The target is an Ada DNA repair metal-binding domain-containing protein from Bacteroidota, possibly a single domain of it.

Target sequence: MINHKDMGSNSEERRKVIIPLIRKGYITLAGYKKGKIYGLLTCSSGKRMEVENRVFFKNEAEATTNGYRPCGHCMKDKYEHWKREHTSKITR

Starting minibinder: NSEEEEMEKAIDEMAELIKELKNASPEEKRRIIAQPFVLSWGLPSRIIYKRLKKRLKNDPEAMKELRKFYIEHLADDQ

The predicted pose of the binder on its target:
């Protein structure tokens, strides 16, 4: 898990670090740290996220290991599955 | 004017990535498209689109991919 803010002191520096990592497959997902939500790098909600709240993951396993759940907008099917699993745990 | 030069460099890189999309499989397209999308962060979407059109105007297949990219990823930017 990599914090966006730690990749550089300005947007240009951060882009120069991020793009090679995406190209090489070391980053495939983004996360919203405050909400513990992960999603596609191309999620429209993600582009407005502040640098302080954005993290990056190599894959879904890293995201779920860090306690992140799938985005209900760009990963709807996975979110619906996650929701059923966690709702069932609460019933008893 | 170093800010303008850096924006032009980012747009040049976006144009090359968009050209790669025309021959990519659906899975490859998803990986490639994340790069120009992230390059667009913090840049004005209408300026990016106008300048990308200029660079790609003589490549009809790349123009098709650019239109998809704009509709799906830039046009919701207010």
């Amino acid at each position: 898990m990599i914090n966006h803010k730690d990749m550089g002191s300005n947007s240009e520096e951060r882009r120069k670090v991020i793009i090679p990592l995406i190209r090489k497959g070391y980053i495939t997902l983004a996360g919203y740290k405050k909400g513990k939500i992960y999603g596609l790098l191309t999620c429209s909600s993600g582009k407005r996220m502040e640098v302080e709240n954005r993290v990056f993951f190599k894959n879904e396993a890293e995201a779920t290991t860090n306690g992140y759940r799938p985005c209900g907008h760009c990963m709807k099917d996975k979110y619906e599955h996650w929701k059923r699993e966690h709702t069932s745990k609460i019933t008893r | 004017n170093s800010e303008e030069e850096e924006m032009e460099k980012a747009i040049d890189e976006m144009a090359e990535l968009i050209k790669e999309l025309k021959n990519a499989s659906p899975e490859e397209k998803r990986r490639i498209i994340a790069q120009p999308f992230v390059l667009s962060w913090g840049l004005p979407s209408r300026i990016i689109y106008k300048r990308l059109k200029k660079r790609l105007k003589n490549d009809p297949e790349a123009m098709k991919e650019l239109r998809k990219f704009y509709i799906e990823h830039l046009a919701d930017d207010q």

All structures and outcomes here are computed predictions, not experimental measurements.

The first variant swaps E6Q in the binder's first helix, where the glutamate lies against the like-charged target E12. It ranks about level with the starting design, which remains the template, the best design so far. The glutamine hydrogen-bonds to E12, but relieving the repulsion apparently matters little.

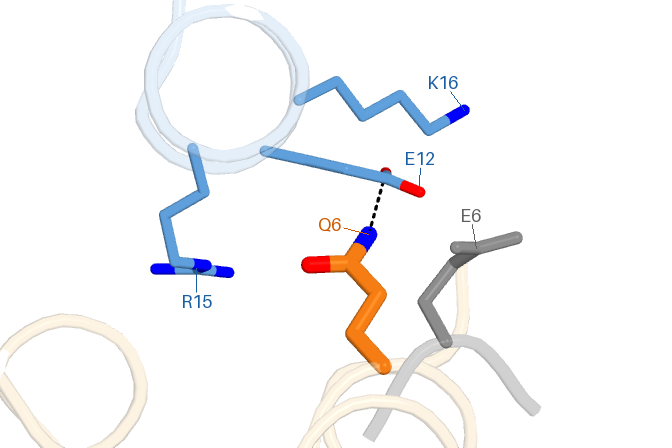
E6Q near target E12, R15 and K16, with the old side chain gray, the new one orange and target residues blue. Each close-up shows one of several predicted models, with close polar atoms joined by dashes; only those that persist from model to model count as bonds in the text.

V38W enlarges a second-helix valine that rests on target I19 and I22. This variant ranks lower and is dropped. The tryptophan reaches target H4, I18, R54 and F56, while the binder's own W41 loses H4 and F56, suggesting that the rings compete for one site.

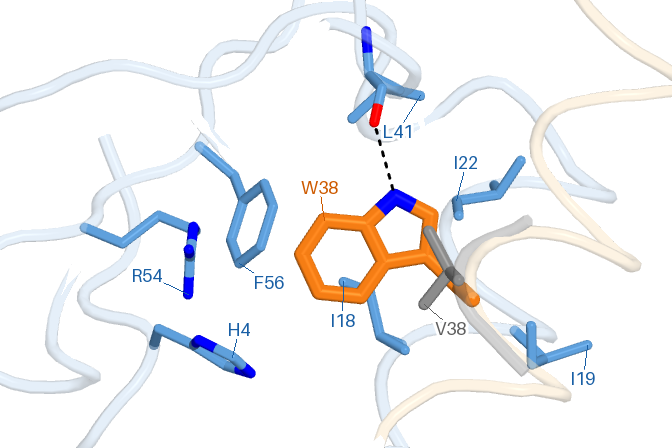
V38W among target H4, I18, I19, I22, L41, R54 and F56.

E6D+F37Y+L43F shortens the acid beside target E12, alters a second-helix ring lying on target L41, T42 and K47, and replaces a loop leucine without steady target contact. The combination outperforms the template in silico and replaces it. D6 forms a salt bridge with target R15, F43 leans on that arginine, and Y37 adds a hydrogen bond to the target's C43 backbone. Any of these could contribute.

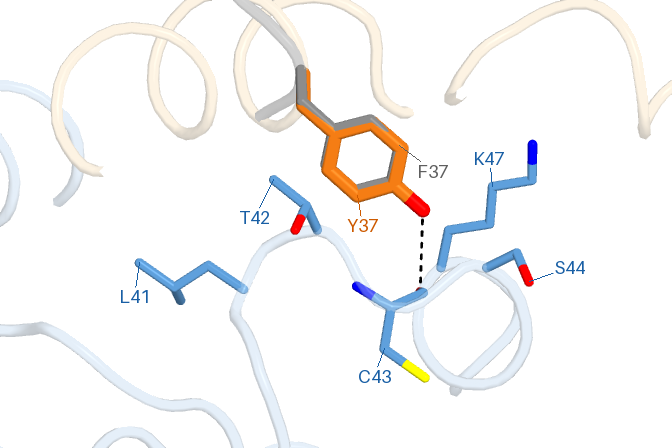
F37Y beside target L41, T42, C43, S44 and K47.

Y37S removes that ring, which covers target L41, T42 and K47. The variant is a far poorer predicted binder and is discarded. No reliable bound arrangement emerges, probably because serine keeps a hydroxyl but supplies little packing surface.

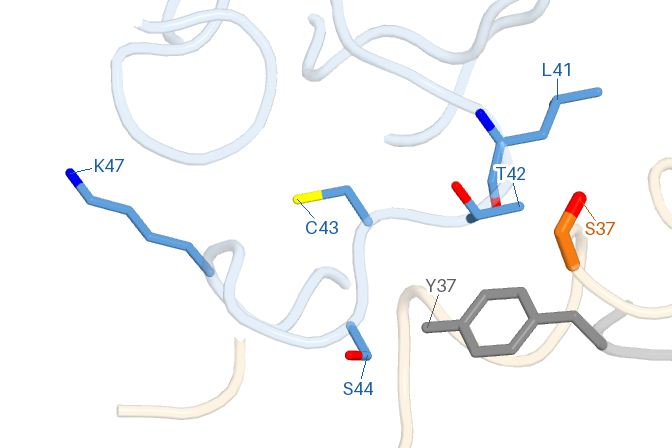
Y37S with target L41, T42, C43, S44 and K47.

In Q35M+K68R, the second-helix glutamine touches target I19, I22 and R23, hydrogen-bonding to the last, while the fourth-helix lysine has no lasting contact. The pair ranks higher and becomes the template. M35 covers the same residues without the hydrogen bond, and binder E20 takes over a salt bridge to R23 from binder E13. Methionine plausibly suits the nonpolar isoleucines, although R68, still off the interface, may also contribute.

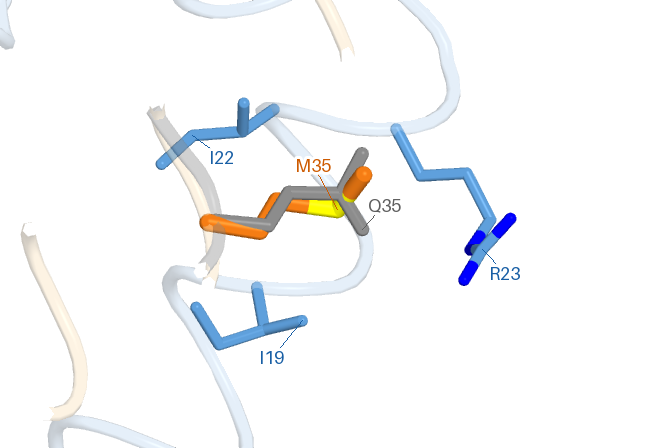
Q35M against target I19, I22 and R23.

E13Q+H73Y changes a first-helix glutamate that grazes target I19 and a fourth-helix histidine on target T42. The result is a better predicted binder, and both swaps are carried forward. Q13 remains marginal, whereas Y73 extends over target C43, S44 and K47, as binder Y37 gives up its contacts with L41, C43 and K47. The larger ring may help, but its effect cannot be separated from the lost charge.

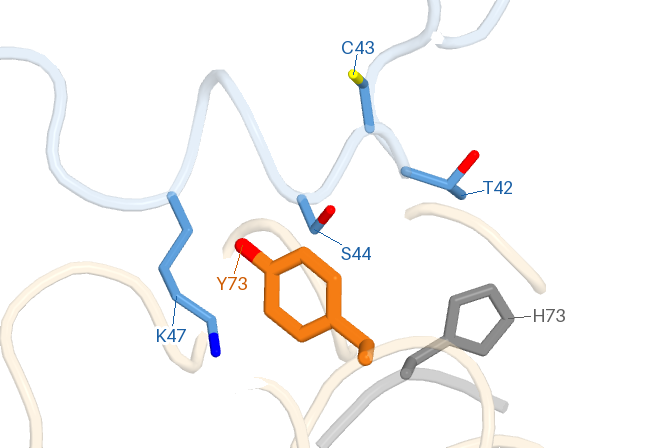
H73Y beside target T42, C43, S44 and K47.

L39I+F43M alters a second-helix leucine on target R15 and I19, along with the loop phenylalanine on R15. It ranks far lower, so the template stands. I39 loses I19, as does binder V38, and M43 leaves R15 and only brushes target K47. Earlier branching at 39 or the missing ring at 43 may unsettle the fit against this target helix.

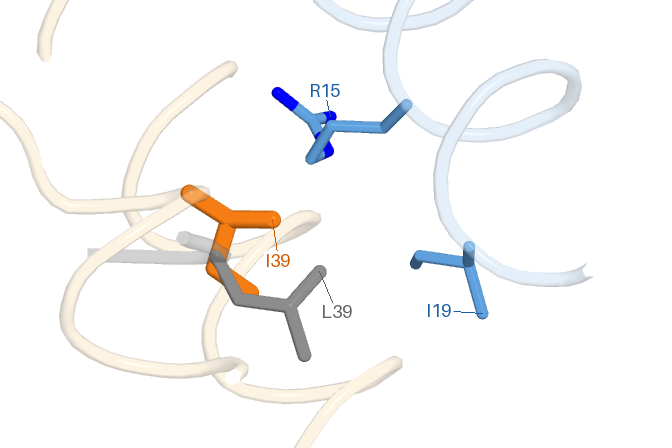
L39I near target R15 and I19.

A10R+I32M replaces a first-helix alanine and a second-helix isoleucine that skim target R15 and R23, respectively. The pair is computed to be unfavorable and is set aside. R10 brings positive charge against R15, a plausible penalty, while M32 holds no steady contact.

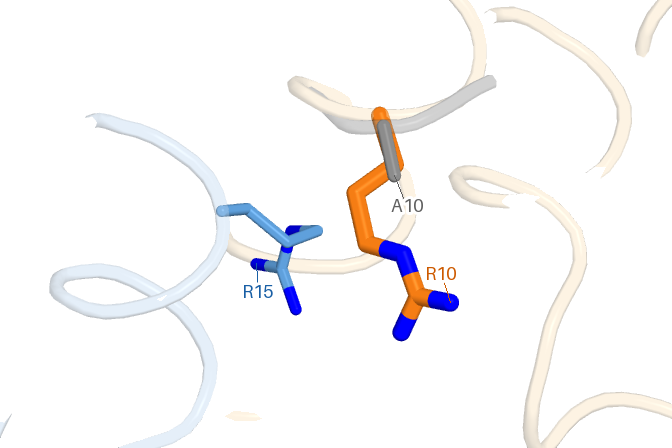
A10R next to target R15.

P36I replaces a second-helix proline that has no stable contact with the target. This variant outperforms the template in silico and succeeds it. The isoleucine also stays off the target, but neighboring Y37 again engages target L41, C43 and K47. The benefit is probably indirect, perhaps because removing proline restores a backbone hydrogen-bond donor to the helix.

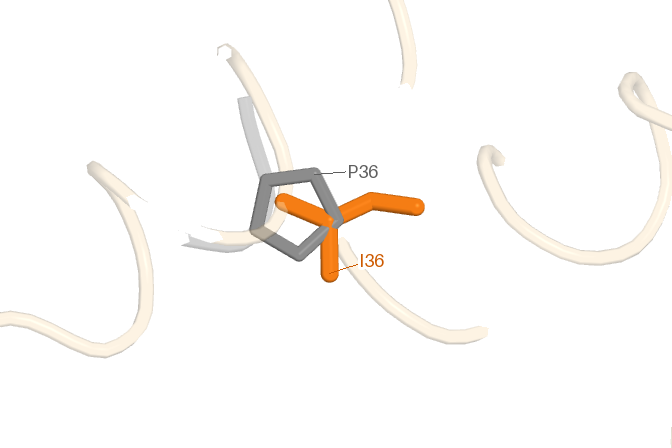
P36I, with no target residue close enough to be drawn.

E20W+Y37D changes the first-helix glutamate paired with target R23 and the tyrosine spanning target L41, T42, C43 and K47. It is a much poorer predicted binder and is not kept. W20 finds no steady partner. D37 touches T42 and forms a salt bridge with K47, but binder W41 and D77 lose that lysine. A charge pair seems a poor substitute for the ring, though the broken bridge to R23 may share the blame.

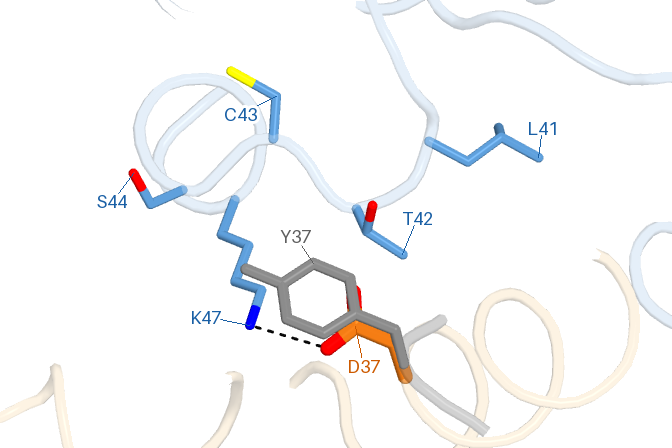
Y37D with target L41, T42, C43, S44 and K47.

E20M+W41M replaces the same glutamate and the loop tryptophan seated against target H4, K47, R54 and F56. The variant underperforms in silico, leaving the template unchanged. M20 abandons R23, and M41 merely grazes target R15 and R54. A flexible chain probably cannot fill the space of a broad indole, but neither swap is tested alone.

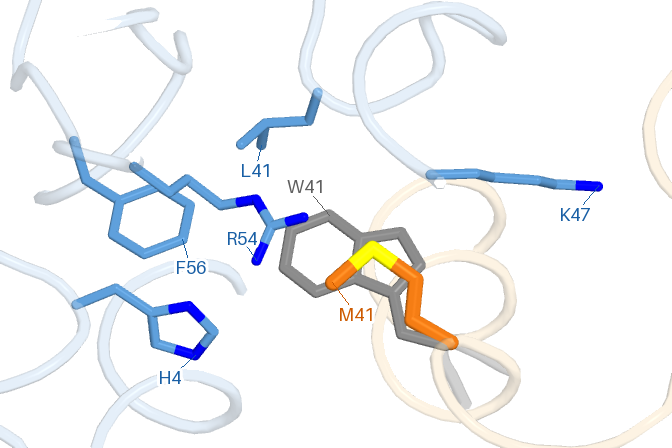
W41M near target H4, L41, K47, R54 and F56.

In K9R+R31N, the first-helix lysine pairs with target E12, and the second-helix arginine hydrogen-bonds to the target's R23 backbone. The ranking hardly moves, and the template stays. R9 preserves the salt bridge, while N31 only brushes target I22 and R23, so the lost hydrogen bond appears dispensable.

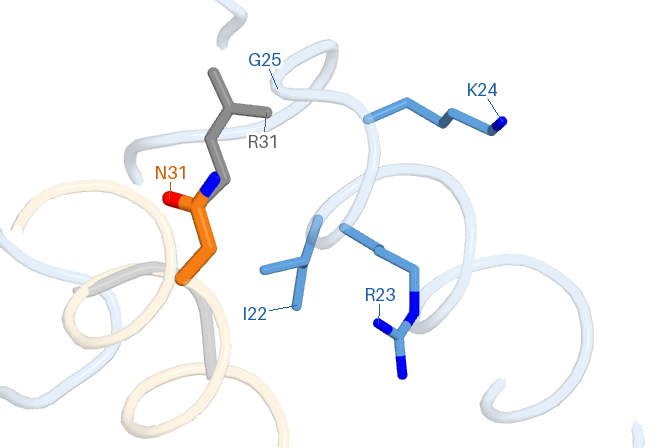
R31N beside target I22, R23, K24 and G25.

D6Y replaces the aspartate that sits near target E12 and pairs with R15. The variant is computed to be about neutral and is not adopted. Y6 lies across target S11, E12 and R15, while binder F43 loses R15. New packing may offset the losses, or this position may simply matter little.

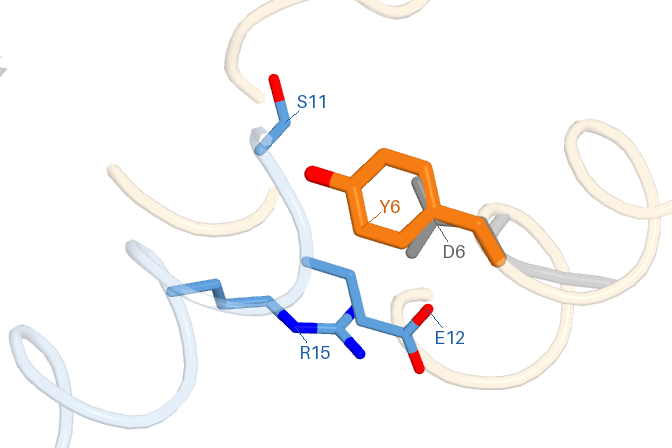
D6Y against target S11, E12 and R15.

M35K+Y37L changes both the methionine on target I19, I22 and R23 and the tyrosine on target L41, T42, C43 and K47. It ranks far below the template and is dropped. The complex cannot be modelled with confidence. Lysine would put positive charge near R23 and the isoleucines, and leucine lacks a flat ring; either could be responsible.

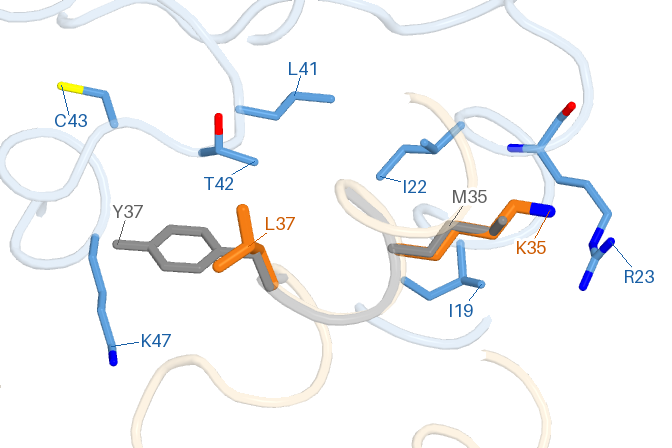
M35K+Y37L laid onto the template's pose, with target I19, I22, R23, L41, T42, C43 and K47.

A34P+M35S+V38I alters the second helix, where the alanine touches target L41, the methionine covers I19, I22 and R23, and the valine meets I19 and I22. The set is computed to be unfavorable and is left behind. P34 adds target T42 and I38 keeps the valine's partners, but S35 retains only I19. Thinner coverage or a proline-strained helix could explain the decline.

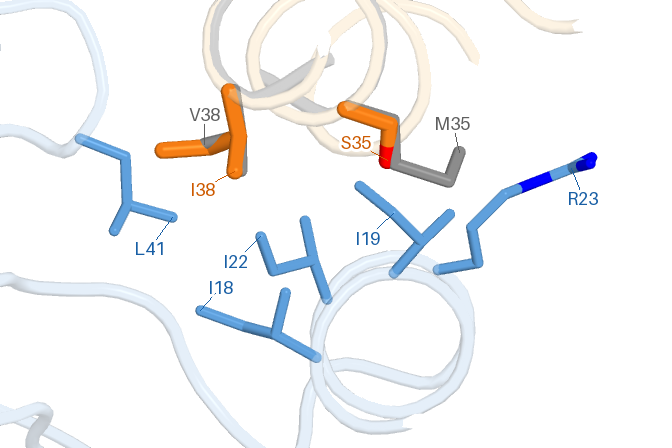
V38I and M35S near target I18, I19, I22, R23 and L41.

D6E restores the starting glutamate in place of the aspartate paired with target R15. It ranks level with the template, which is retained. E6 keeps the bridge and also rests on target E12, so the acid's length seems unimportant.

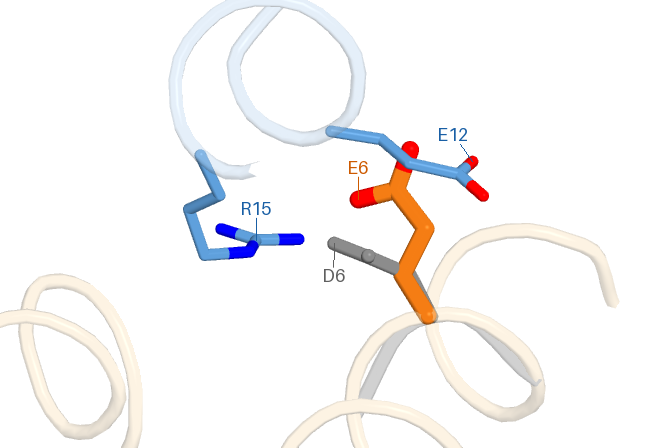
D6E with target E12 and R15.

K9A+I36A+D77N replaces the lysine paired with target E12, the isoleucine off the interface, and a loop aspartate paired with target K47. Predicted binding is essentially unchanged, and the template is kept. Both salt bridges disappear, with N77 only skimming K47, so neither looks essential. That A36 is tolerated fits the idea that losing proline mattered more than gaining isoleucine.

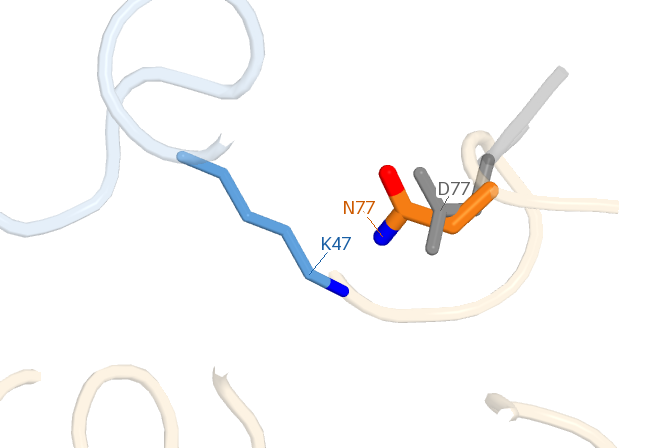
D77N near target K47.

The best design overall carries E6D+E13Q+Q35M+P36I+F37Y+L43F+K68R+H73Y. It ranks far higher than the start and has a confidently predicted interface.

Final sequence: NSEEEDMEKAIDQMAELIKELKNASPEEKRRIIAMIYVLSWGFPSRIIYKRLKKRLKNDPEAMKELRRFYIEYLADDQ

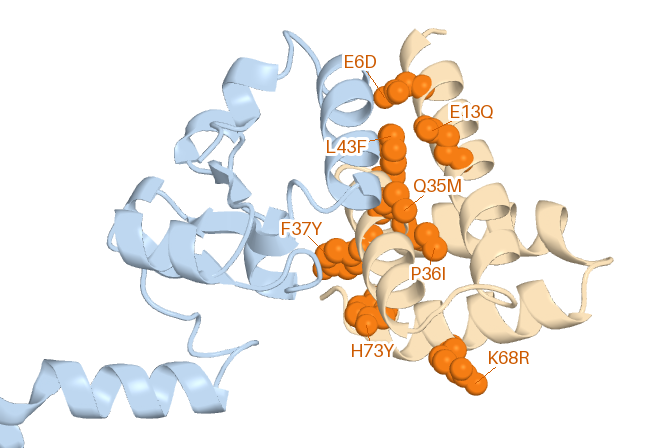
The final complex, with the target pale blue, the binder pale orange and the side chains that differ from the start as orange spheres.

The predictions favor an interface carried by the binder's second helix and the following loop. Position 37 appears to need an aromatic ring over target L41, T42, C43 and K47, since every variant without one ranks far lower. Tryptophan at 41 suits the site formed by target H4, K47, R54 and F56. Target I19 and I22 are best served by nonpolar side chains of modest size: methionine at 35, valine at 38 and leucine at 39. Binder F43 on target R15 and Y73 on target T42 belong to favored combinations, though neither is tested alone.

The models tolerate varied side chains at binder position 6 and the loss of salt bridges from 9 and 77, while the value of the bridge from 20 remains unresolved. They disfavor proline at 36 and tryptophan at 38. With less certainty, they also argue against lysine or serine at 35 and against positive charge at 10, facing target R15.